# A nanobody against a HicB-like antitoxin

The nanobody covers a patch of strands and adjoining loops on a HicB-like antitoxin domain protein from unclassified Desulfobacteraceae. The patch is hydrophobic in the middle, with an acidic edge and a helix alongside. All structures and binding outcomes here are predictions, with no measurements behind them.

Target: MLQNYPVNIIPDENSTVIACFPDVPEAMTVGTDEANALEWAQDALVVALSSYMDDRRDIPEPSFPEPGQKTVPLPSSFAVKLKIYQTKHHQIIKEAA

Starting nanobody: QVQLVEYGGGSVQAGGYLRLSCVASGSISSFNLNGWYRQAPGKERELVASINRGGSILYADSVKGRFTISRDNAKNTVYLQMNSLKPEDTAVYYCAAIVNREELKKYWGQGTQVTVSS

This is the structural model for those sequences.
């Protein structure tokens, strides 16, 4: 099952914060506070990982979370799509080697 | 090196409108996040609106329904359409961009003054 990606919350301006993903640098959003940023972070992650599939790239796997680090789950239907893509993608790479 | 230049500031009566532009020296499609911030005299700089690489948008509650952020990748420009302006919107408005390559970097424009008179 794919998967909870670790997310970092970084100060922005005043009370706003940035959510970013160490494993998926393209995924980033801002929020009015941590809860709001985490709420939008899932969409940012989905969009970024969709671009990996569009570009025929290997999907970055989630790192093991550091102590105290929060994670963001993928929506179930998207996780299934991603797993199917990744399985087929690895077969193509293995056959080309 | 990213350079951002804001245009479109000025003075307007309450209830009026302005459109701000932020022209970037690099391709804005490579930016992870674009935002408009503002700073009124004696206040901290605050987020007004942001748009991420995927097109998701956030607005501050104080401007929601009145302001619209958008971008035109072909012109390397981020816009802020400001409608139904209030004296409380008076501030220096800054364009910002965040790029996450080897490390996260935030870039700022020089700011443009918006003054809304009652």
């Amino acid at each position: 099952m794919l998967q909870n990606y670790p997310v970092n919350i970084i100060p922005d301006e005043n009370s706003t914060v940035i959510a970013c993903f160490p494993d998926v640098p393209e995924a980033m959003t801002v929020g009015t506070d941590e809860a709001n940023a985490l709420e939008w972070a899932q969409d940012a992650l989905v969009v970024a990982l969709s671009s990996y599939m569009d570009d025929r790239r290997d999907i970055p796997e989630p790192s093991f979370p550091e102590p105290g680090q929060k994670t963001v789950p993928l929506p179930s239907s998207f996780a299934v799509k991603l797993k199917i893509y990744q399985t087929k993608h690895h077969q193509i790479i293995k056959e080309a080697a | 090196q990213v350079q951002l230049v804001e245009y479109g500031g000025g003075s307007v009566q309450a209830g009026g409108y302005l459109r701000l532009s932020c022209v970037a020296s690099g391709s804005i499609s490579s930016f992870n996040l674009n935002g408009w911030y503002r700073q009124a005299p004696g206040k901290e700089r605050e987020l007004v609106a942001s748009i991420n690489r995927g097109g998701s948008i956030l607005y501050a509650d104080s401007v929601k329904g009145r302001f619209t952020i958008s971008r035109d990748n072909a012109k390397n420009t981020v816009y802020l359409q400001m409608n139904s302006l209030k004296p409380e919107d008076t501030a220096v408005y800054y364009c910002a961009a965040i790029v996450n390559r080897e490390e996260l970097k935030k870039y700022w424009g020089q700011g443009t003054q918006v003054t809304v008179s009652s």

Numbering is sequential along each chain, without an antibody scheme. Initially, all three binder CDR loops meet target M28, binder L58 lies across target V30, G31 and T32, and binder K106 forms salt bridges with target D12 and E13. Each variant changes the running best and is compared with it.

## CDR1 and CDR3 around target M28

Variant 1 changes N to H at position 32, L to I at 33 and G to I at 54, and ranks far lower. Binder N32 originally hydrogen-bonds to the target's P25 backbone, while L33 rests on target M28 through V30. The new complex cannot be placed reliably, so the cause is unclear.

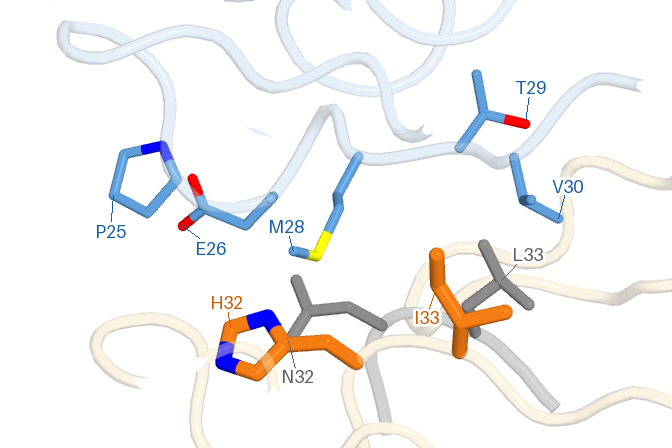
L to I at 33 and N to H at 32 near target P25 and M28, with old side chains gray, new ones orange and target residues blue. Dashes in these pictures mark polar contacts in a single prediction; the text counts only contacts that most of the models share.

Variant 2 combines L to Y at position 33, I to F at 98 and L to G at 104. The predicted effect is strongly negative. All three original side chains touch target M28, so its hydrophobic cover may be disrupted, but no dependable structure emerges.

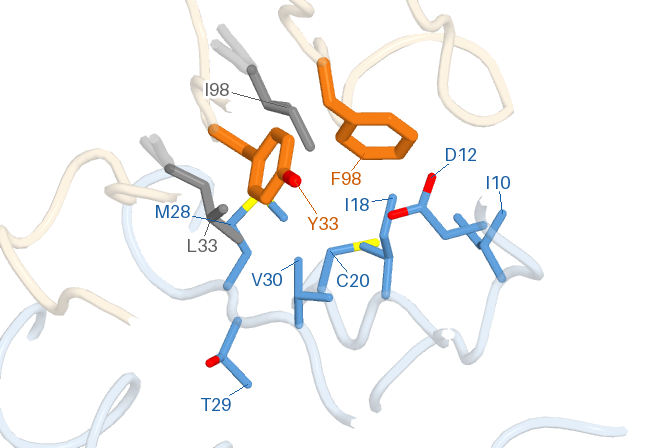
I to F at 98 and L to Y at 33, with target I18, M28 and V30.

## Position 58 between strand and helix

Variant 3, with L to T at position 58, N to Y at 100 and L to Y at 104, ranks about level. Binder T58 leaves the target strand for W40, Y100 adds target C20, and Y104 trades target M28 for I10 and I18. These rearrangements bring no net gain and are not kept.

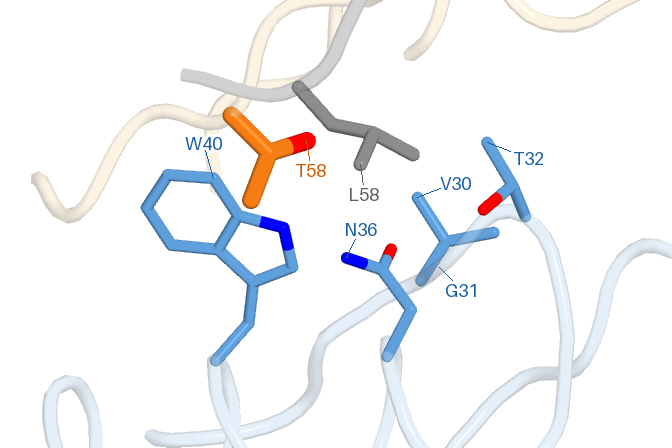
L to T at 58, with target V30, T32 and W40.

Variant 4 changes S to T at position 56, L to Y at 58 and K to T at 106, and is expected to reduce affinity. Threonine cannot replace the lysine's salt bridges, a plausible cost, though the binding geometry is uncertain.

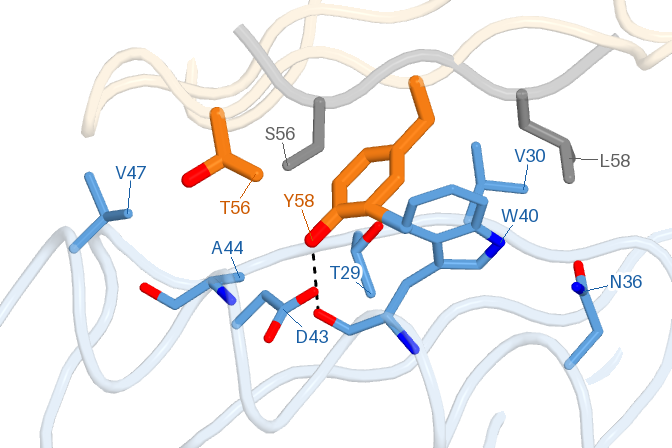
L to Y at 58 and S to T at 56, with target V30, W40 and A44.

In variant 5, L to N at position 58 alone is predicted to be very harmful. A polar amide replaces the leucine covering target V30, and no convincing complex forms. The starting design remains the running best.

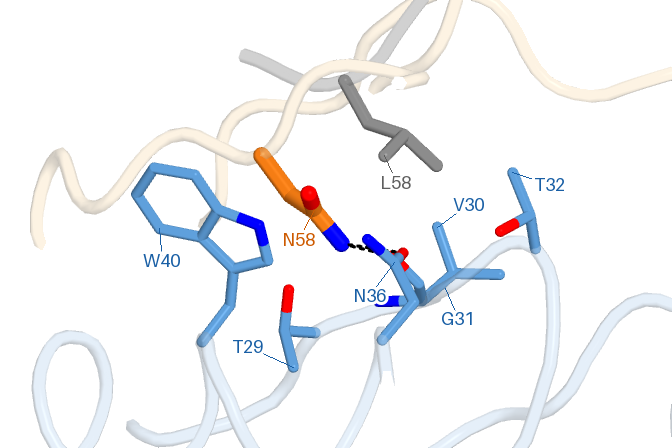
L to N at 58, with target V30, G31, T32 and W40.

## CDR1 and its neighbours at target P25 and M28

Variant 6 brings N to L at position 32, R to A at 53 and I to F at 98. It ranks higher and becomes the running best. Binder L32 exchanges a hydrogen bond for packing against target P25, F98 keeps target I18 and M28, and A53, like the arginine, only grazes target E26. A better hydrophobic fit is plausible, but no single change can take the credit.

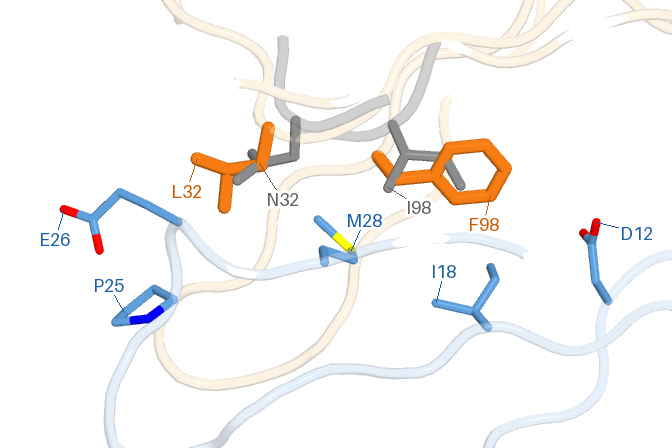
N to L at 32 and I to F at 98, with target I18, P25 and M28.

For variant 7, L to T at position 32, S to P at 50 and N to F at 52, the predicted effect is sharply negative. Phenylalanine cannot reproduce binder N52's hydrogen bond to the target's M28 backbone, and proline may distort the binder's strand. The model offers no trustworthy arrangement to check.

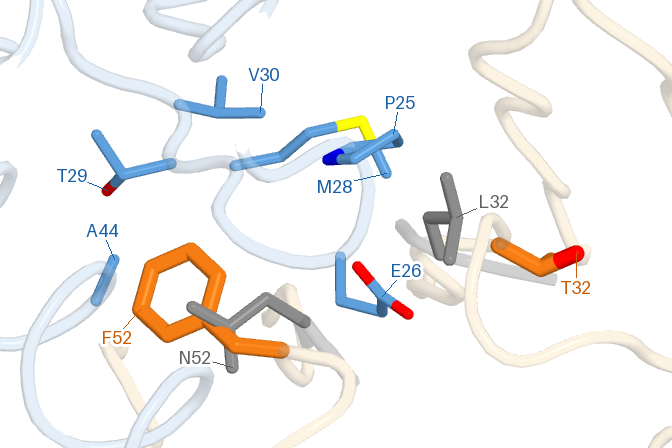
N to F at 52 and L to T at 32, with target P25, E26 and M28.

Variant 8 changes L to W at position 32, L to M at 33 and S to K at 50, and ranks much lower. Both leucines lie against target M28, and the serine skims target V30. Longer or bulkier replacements may crowd this area, although their placement is unresolved.

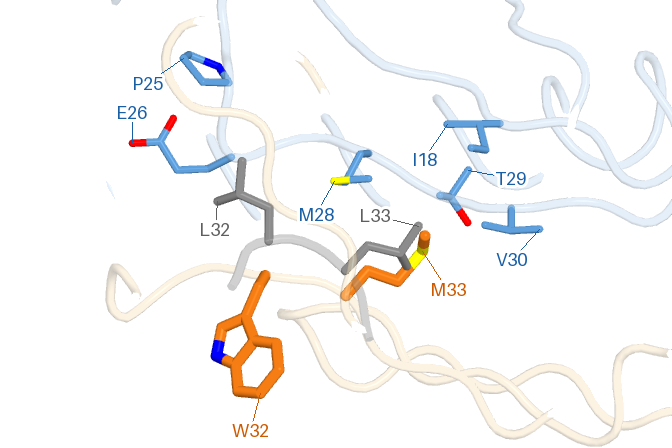
L to M at 33 and L to W at 32, with target I18, P25 and M28.

## CDR2 along the target backbone

Variant 9 tries L to N at position 58 again and is expected to enhance affinity, so it is carried forward. Binder N58 moves from target V30 and G31 onto W40, while binder N52 and G54 gain hydrogen bonds to the target's E26 backbone. CDR2 appears to reseat itself. Compare variant 5: the same change has opposite outcomes in different backgrounds.

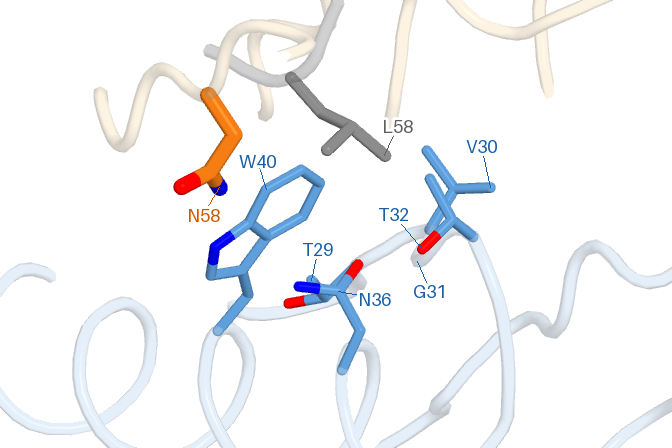
L to N at 58, with target V30, N36 and W40.

Variant 10, N to S at position 52, ranks lower. The asparagine hydrogen-bonds to the target backbone at E26 and M28, whereas serine, in this setting, seems to fall short of both.

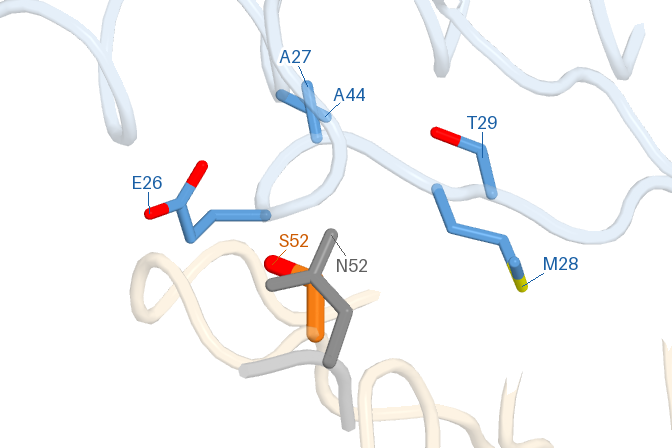
N to S at 52, with target E26 and M28.

Variant 11 combines L to S at position 32, S to V at 56 and L to F at 104, and is predicted to be highly harmful. Binder S32 bonds to the target's P25 backbone, V56 shifts from target A44 to D43 and V47, and F104 adds target I18. CDR2 loses its hydrogen bonds to target E26, which may outweigh these gains.

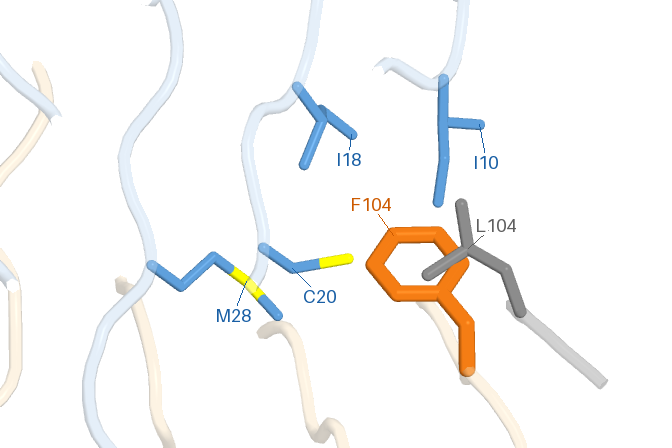
L to F at 104, with target I10, I18 and M28.

Variant 12 changes F to I at position 31, N to S at 52 and S to G at 56. The predicted effect is positive, making it the running best. Binder position 31 has no stable target contact either way, and G56 only brushes the helix. Binder S52 now reaches the target's M28 backbone, and N58 gains hydrogen bonds to target N36 and the V30 backbone. Glycine may let the loop settle where serine fits, though its role is not isolated.

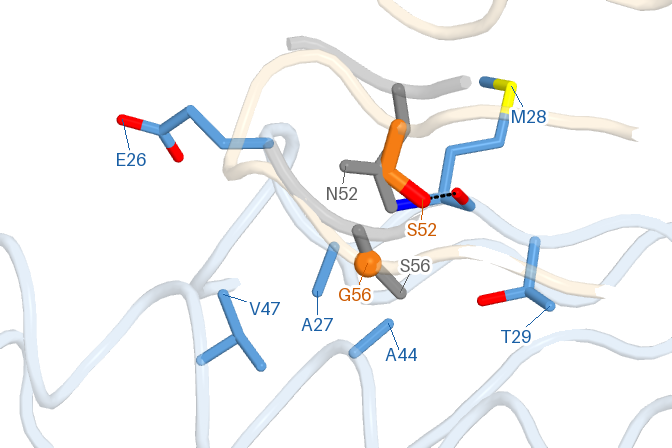
N to S at 52 and S to G at 56, with target M28, A44 and V47.

## The CDR2 turn and the acidic edge

Variant 13, with A to N at position 53, I to P at 57 and K to R at 106, ranks far lower. Binder R106 keeps the lysine's salt bridges and P57 remains peripheral, but N53 leaves target E26. Binder S52 also loses its bond to target M28, suggesting a displaced loop.

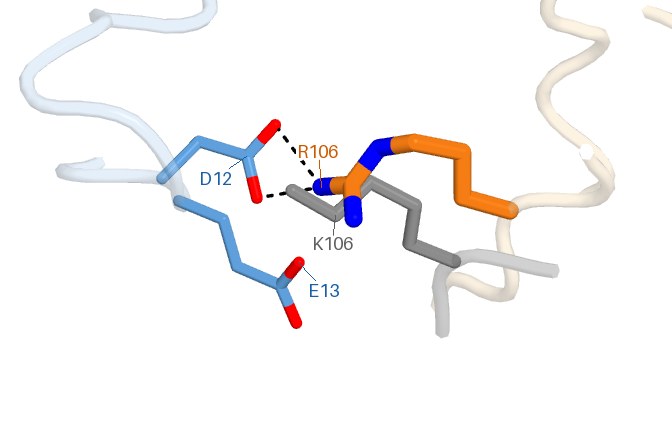
K to R at 106, with target D12 and E13.

G to I at position 55, variant 14, is expected to reduce affinity greatly. The glycine hardly meets the target, while isoleucine presses against target W40 and D43. Binder S52's hydrogen bond and L32's contact with target P25 disappear, so the extra bulk probably shifts the binder.

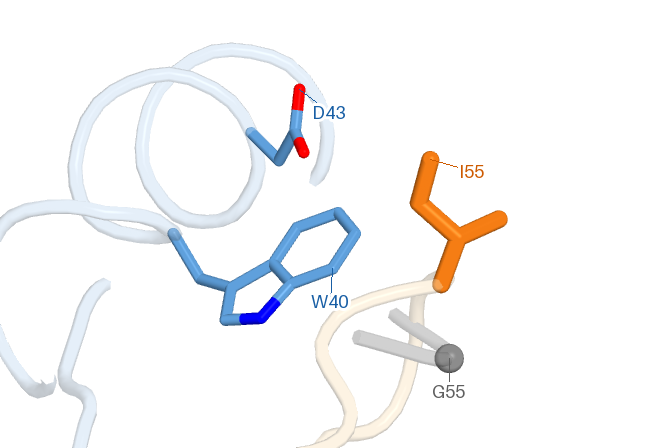
G to I at 55, with target W40 and D43 and the old binder overlaid on the new pose.

Variant 15 changes G to A at position 54, and its predicted effect is strongly negative. Alanine touches target V47 and A48, but the backbone hydrogen bond to target E26 goes, as does binder S52's bond to M28. Even a methyl group seems too much here.

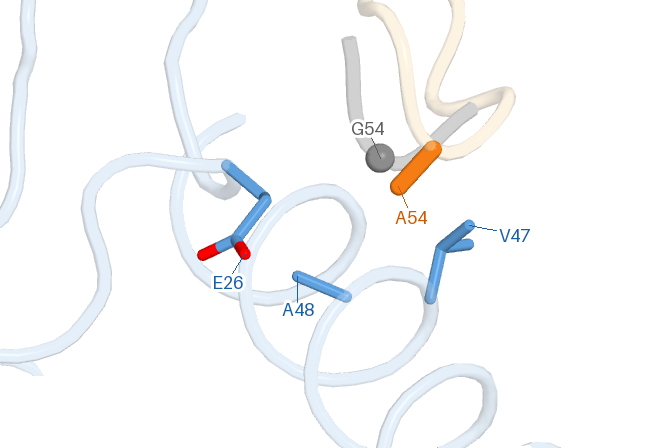
G to A at 54, with target E26, V47 and A48.

Variant 16 brings L to F at position 32, F to L at 98 and K to R at 106, and ranks much lower. Binder F32 makes only glancing contact with target P25 and M28, and L98 loses target I18. R106 preserves its salt bridges, though binder R45 loses its own with target E13. Looser hydrophobic packing may contribute.

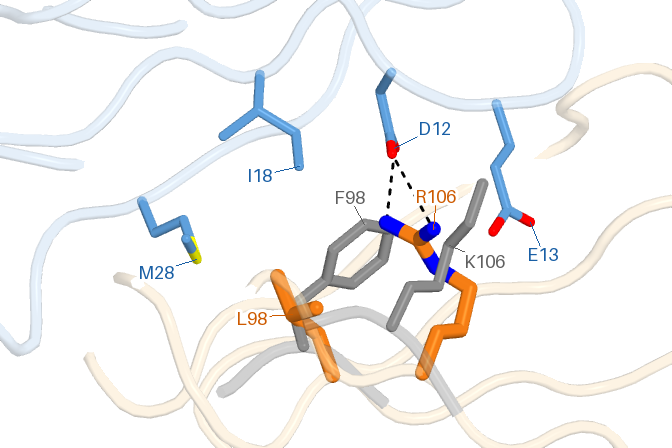
K to R at 106 and F to L at 98, with target D12, E13, I18 and M28.

Variant 17 combines A to L at position 53, G to L at 54 and N to S at 58, and is predicted to be very harmful. Binder L53 stays on target E26, and L54 reaches target A48, S51 and Y52 but forfeits its backbone bond. S58 lacks the asparagine's hydrogen bonds to target N36 and W40. Added packing apparently fails to compensate.

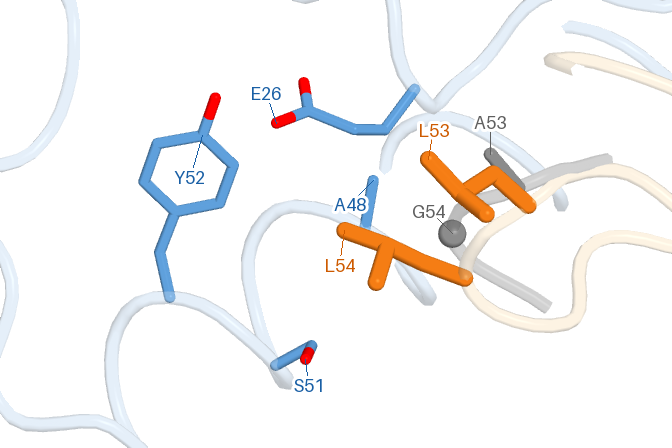
G to L at 54 and A to L at 53, with target E26, A48, S51 and Y52.

With S to T at position 52, I to W at 57 and F to Y at 98, variant 18 ranks far lower. Binder Y98 gains a hydrogen bond to target D12, and W57 leans on target W40. However, binder T52 and G54 make no hydrogen bonds to the target backbone, probably a greater loss.

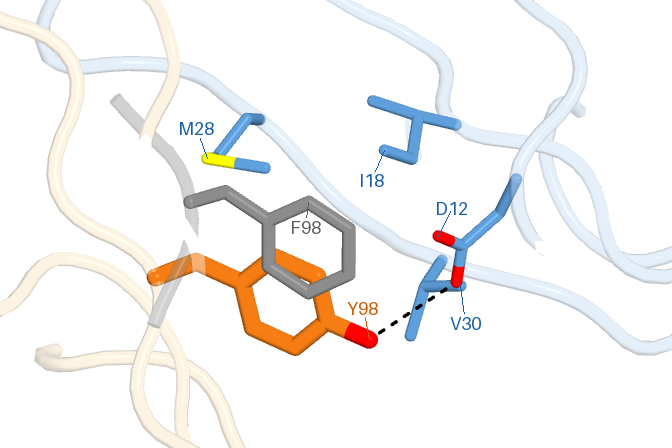
F to Y at 98, with target D12, I18 and M28.

Variant 19 changes G to V at position 54, G to F at 55 and N to L at 58, and is expected to reduce affinity substantially. Binder V54 meets target V47, F55 meets M28, T29 and A44, and L58 moves to G31 and T32. The hydrogen bonds from positions 54 and 58 vanish, again suggesting that bulk unseats CDR2.

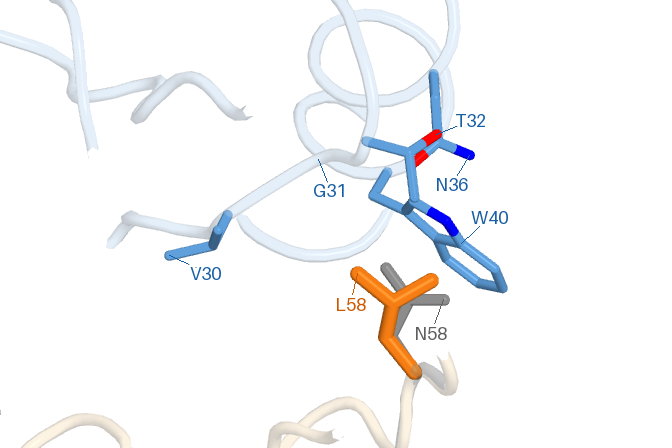
N to L at 58, with target V30, T32, N36 and W40 and the old binder overlaid on the new pose.

## The whole interface

The best design is variant 12, which ranks far higher than the start and has a confidently predicted interface. It carries I31, L32, S52, G56, N58 and F98.

Final nanobody: QVQLVEYGGGSVQAGGYLRLSCVASGSISSILLNGWYRQAPGKERELVASISAGGGINYADSVKGRFTISRDNAKNTVYLQMNSLKPEDTAVYYCAAFVNREELKKYWGQGTQVTVSS

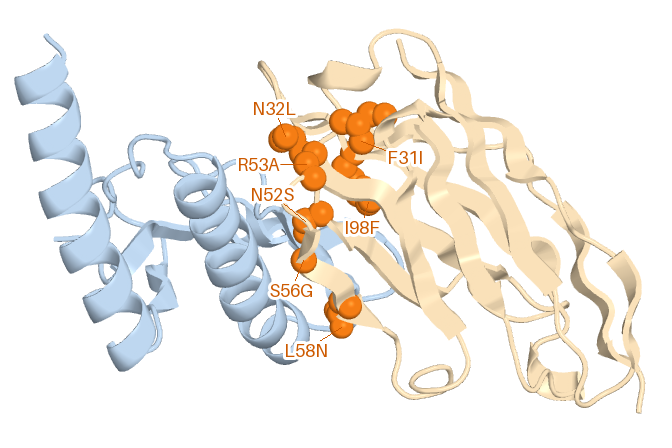
The final complex, with the target pale blue, the binder pale orange and side chains that differ from the start as orange spheres.

The predictions favor hydrophobic cover over target M28 and its neighbours, supplied by binder L32, L33, F98 and L104. At the acidic edge, the favored design pairs positively charged binder R45 and K106 with target E13, and K106 also with D12.

In CDR2, the predictions favor small residues and hydrogen bonds: binder S52 to the target's M28 backbone, G54 to the E26 backbone, and N58 to the V30 backbone, N36 and W40. S52 and N58 are favored only in a suitable background. They disfavor side chains at binder positions 54 and 55, and extra packing that comes at the price of CDR2's hydrogen bonds.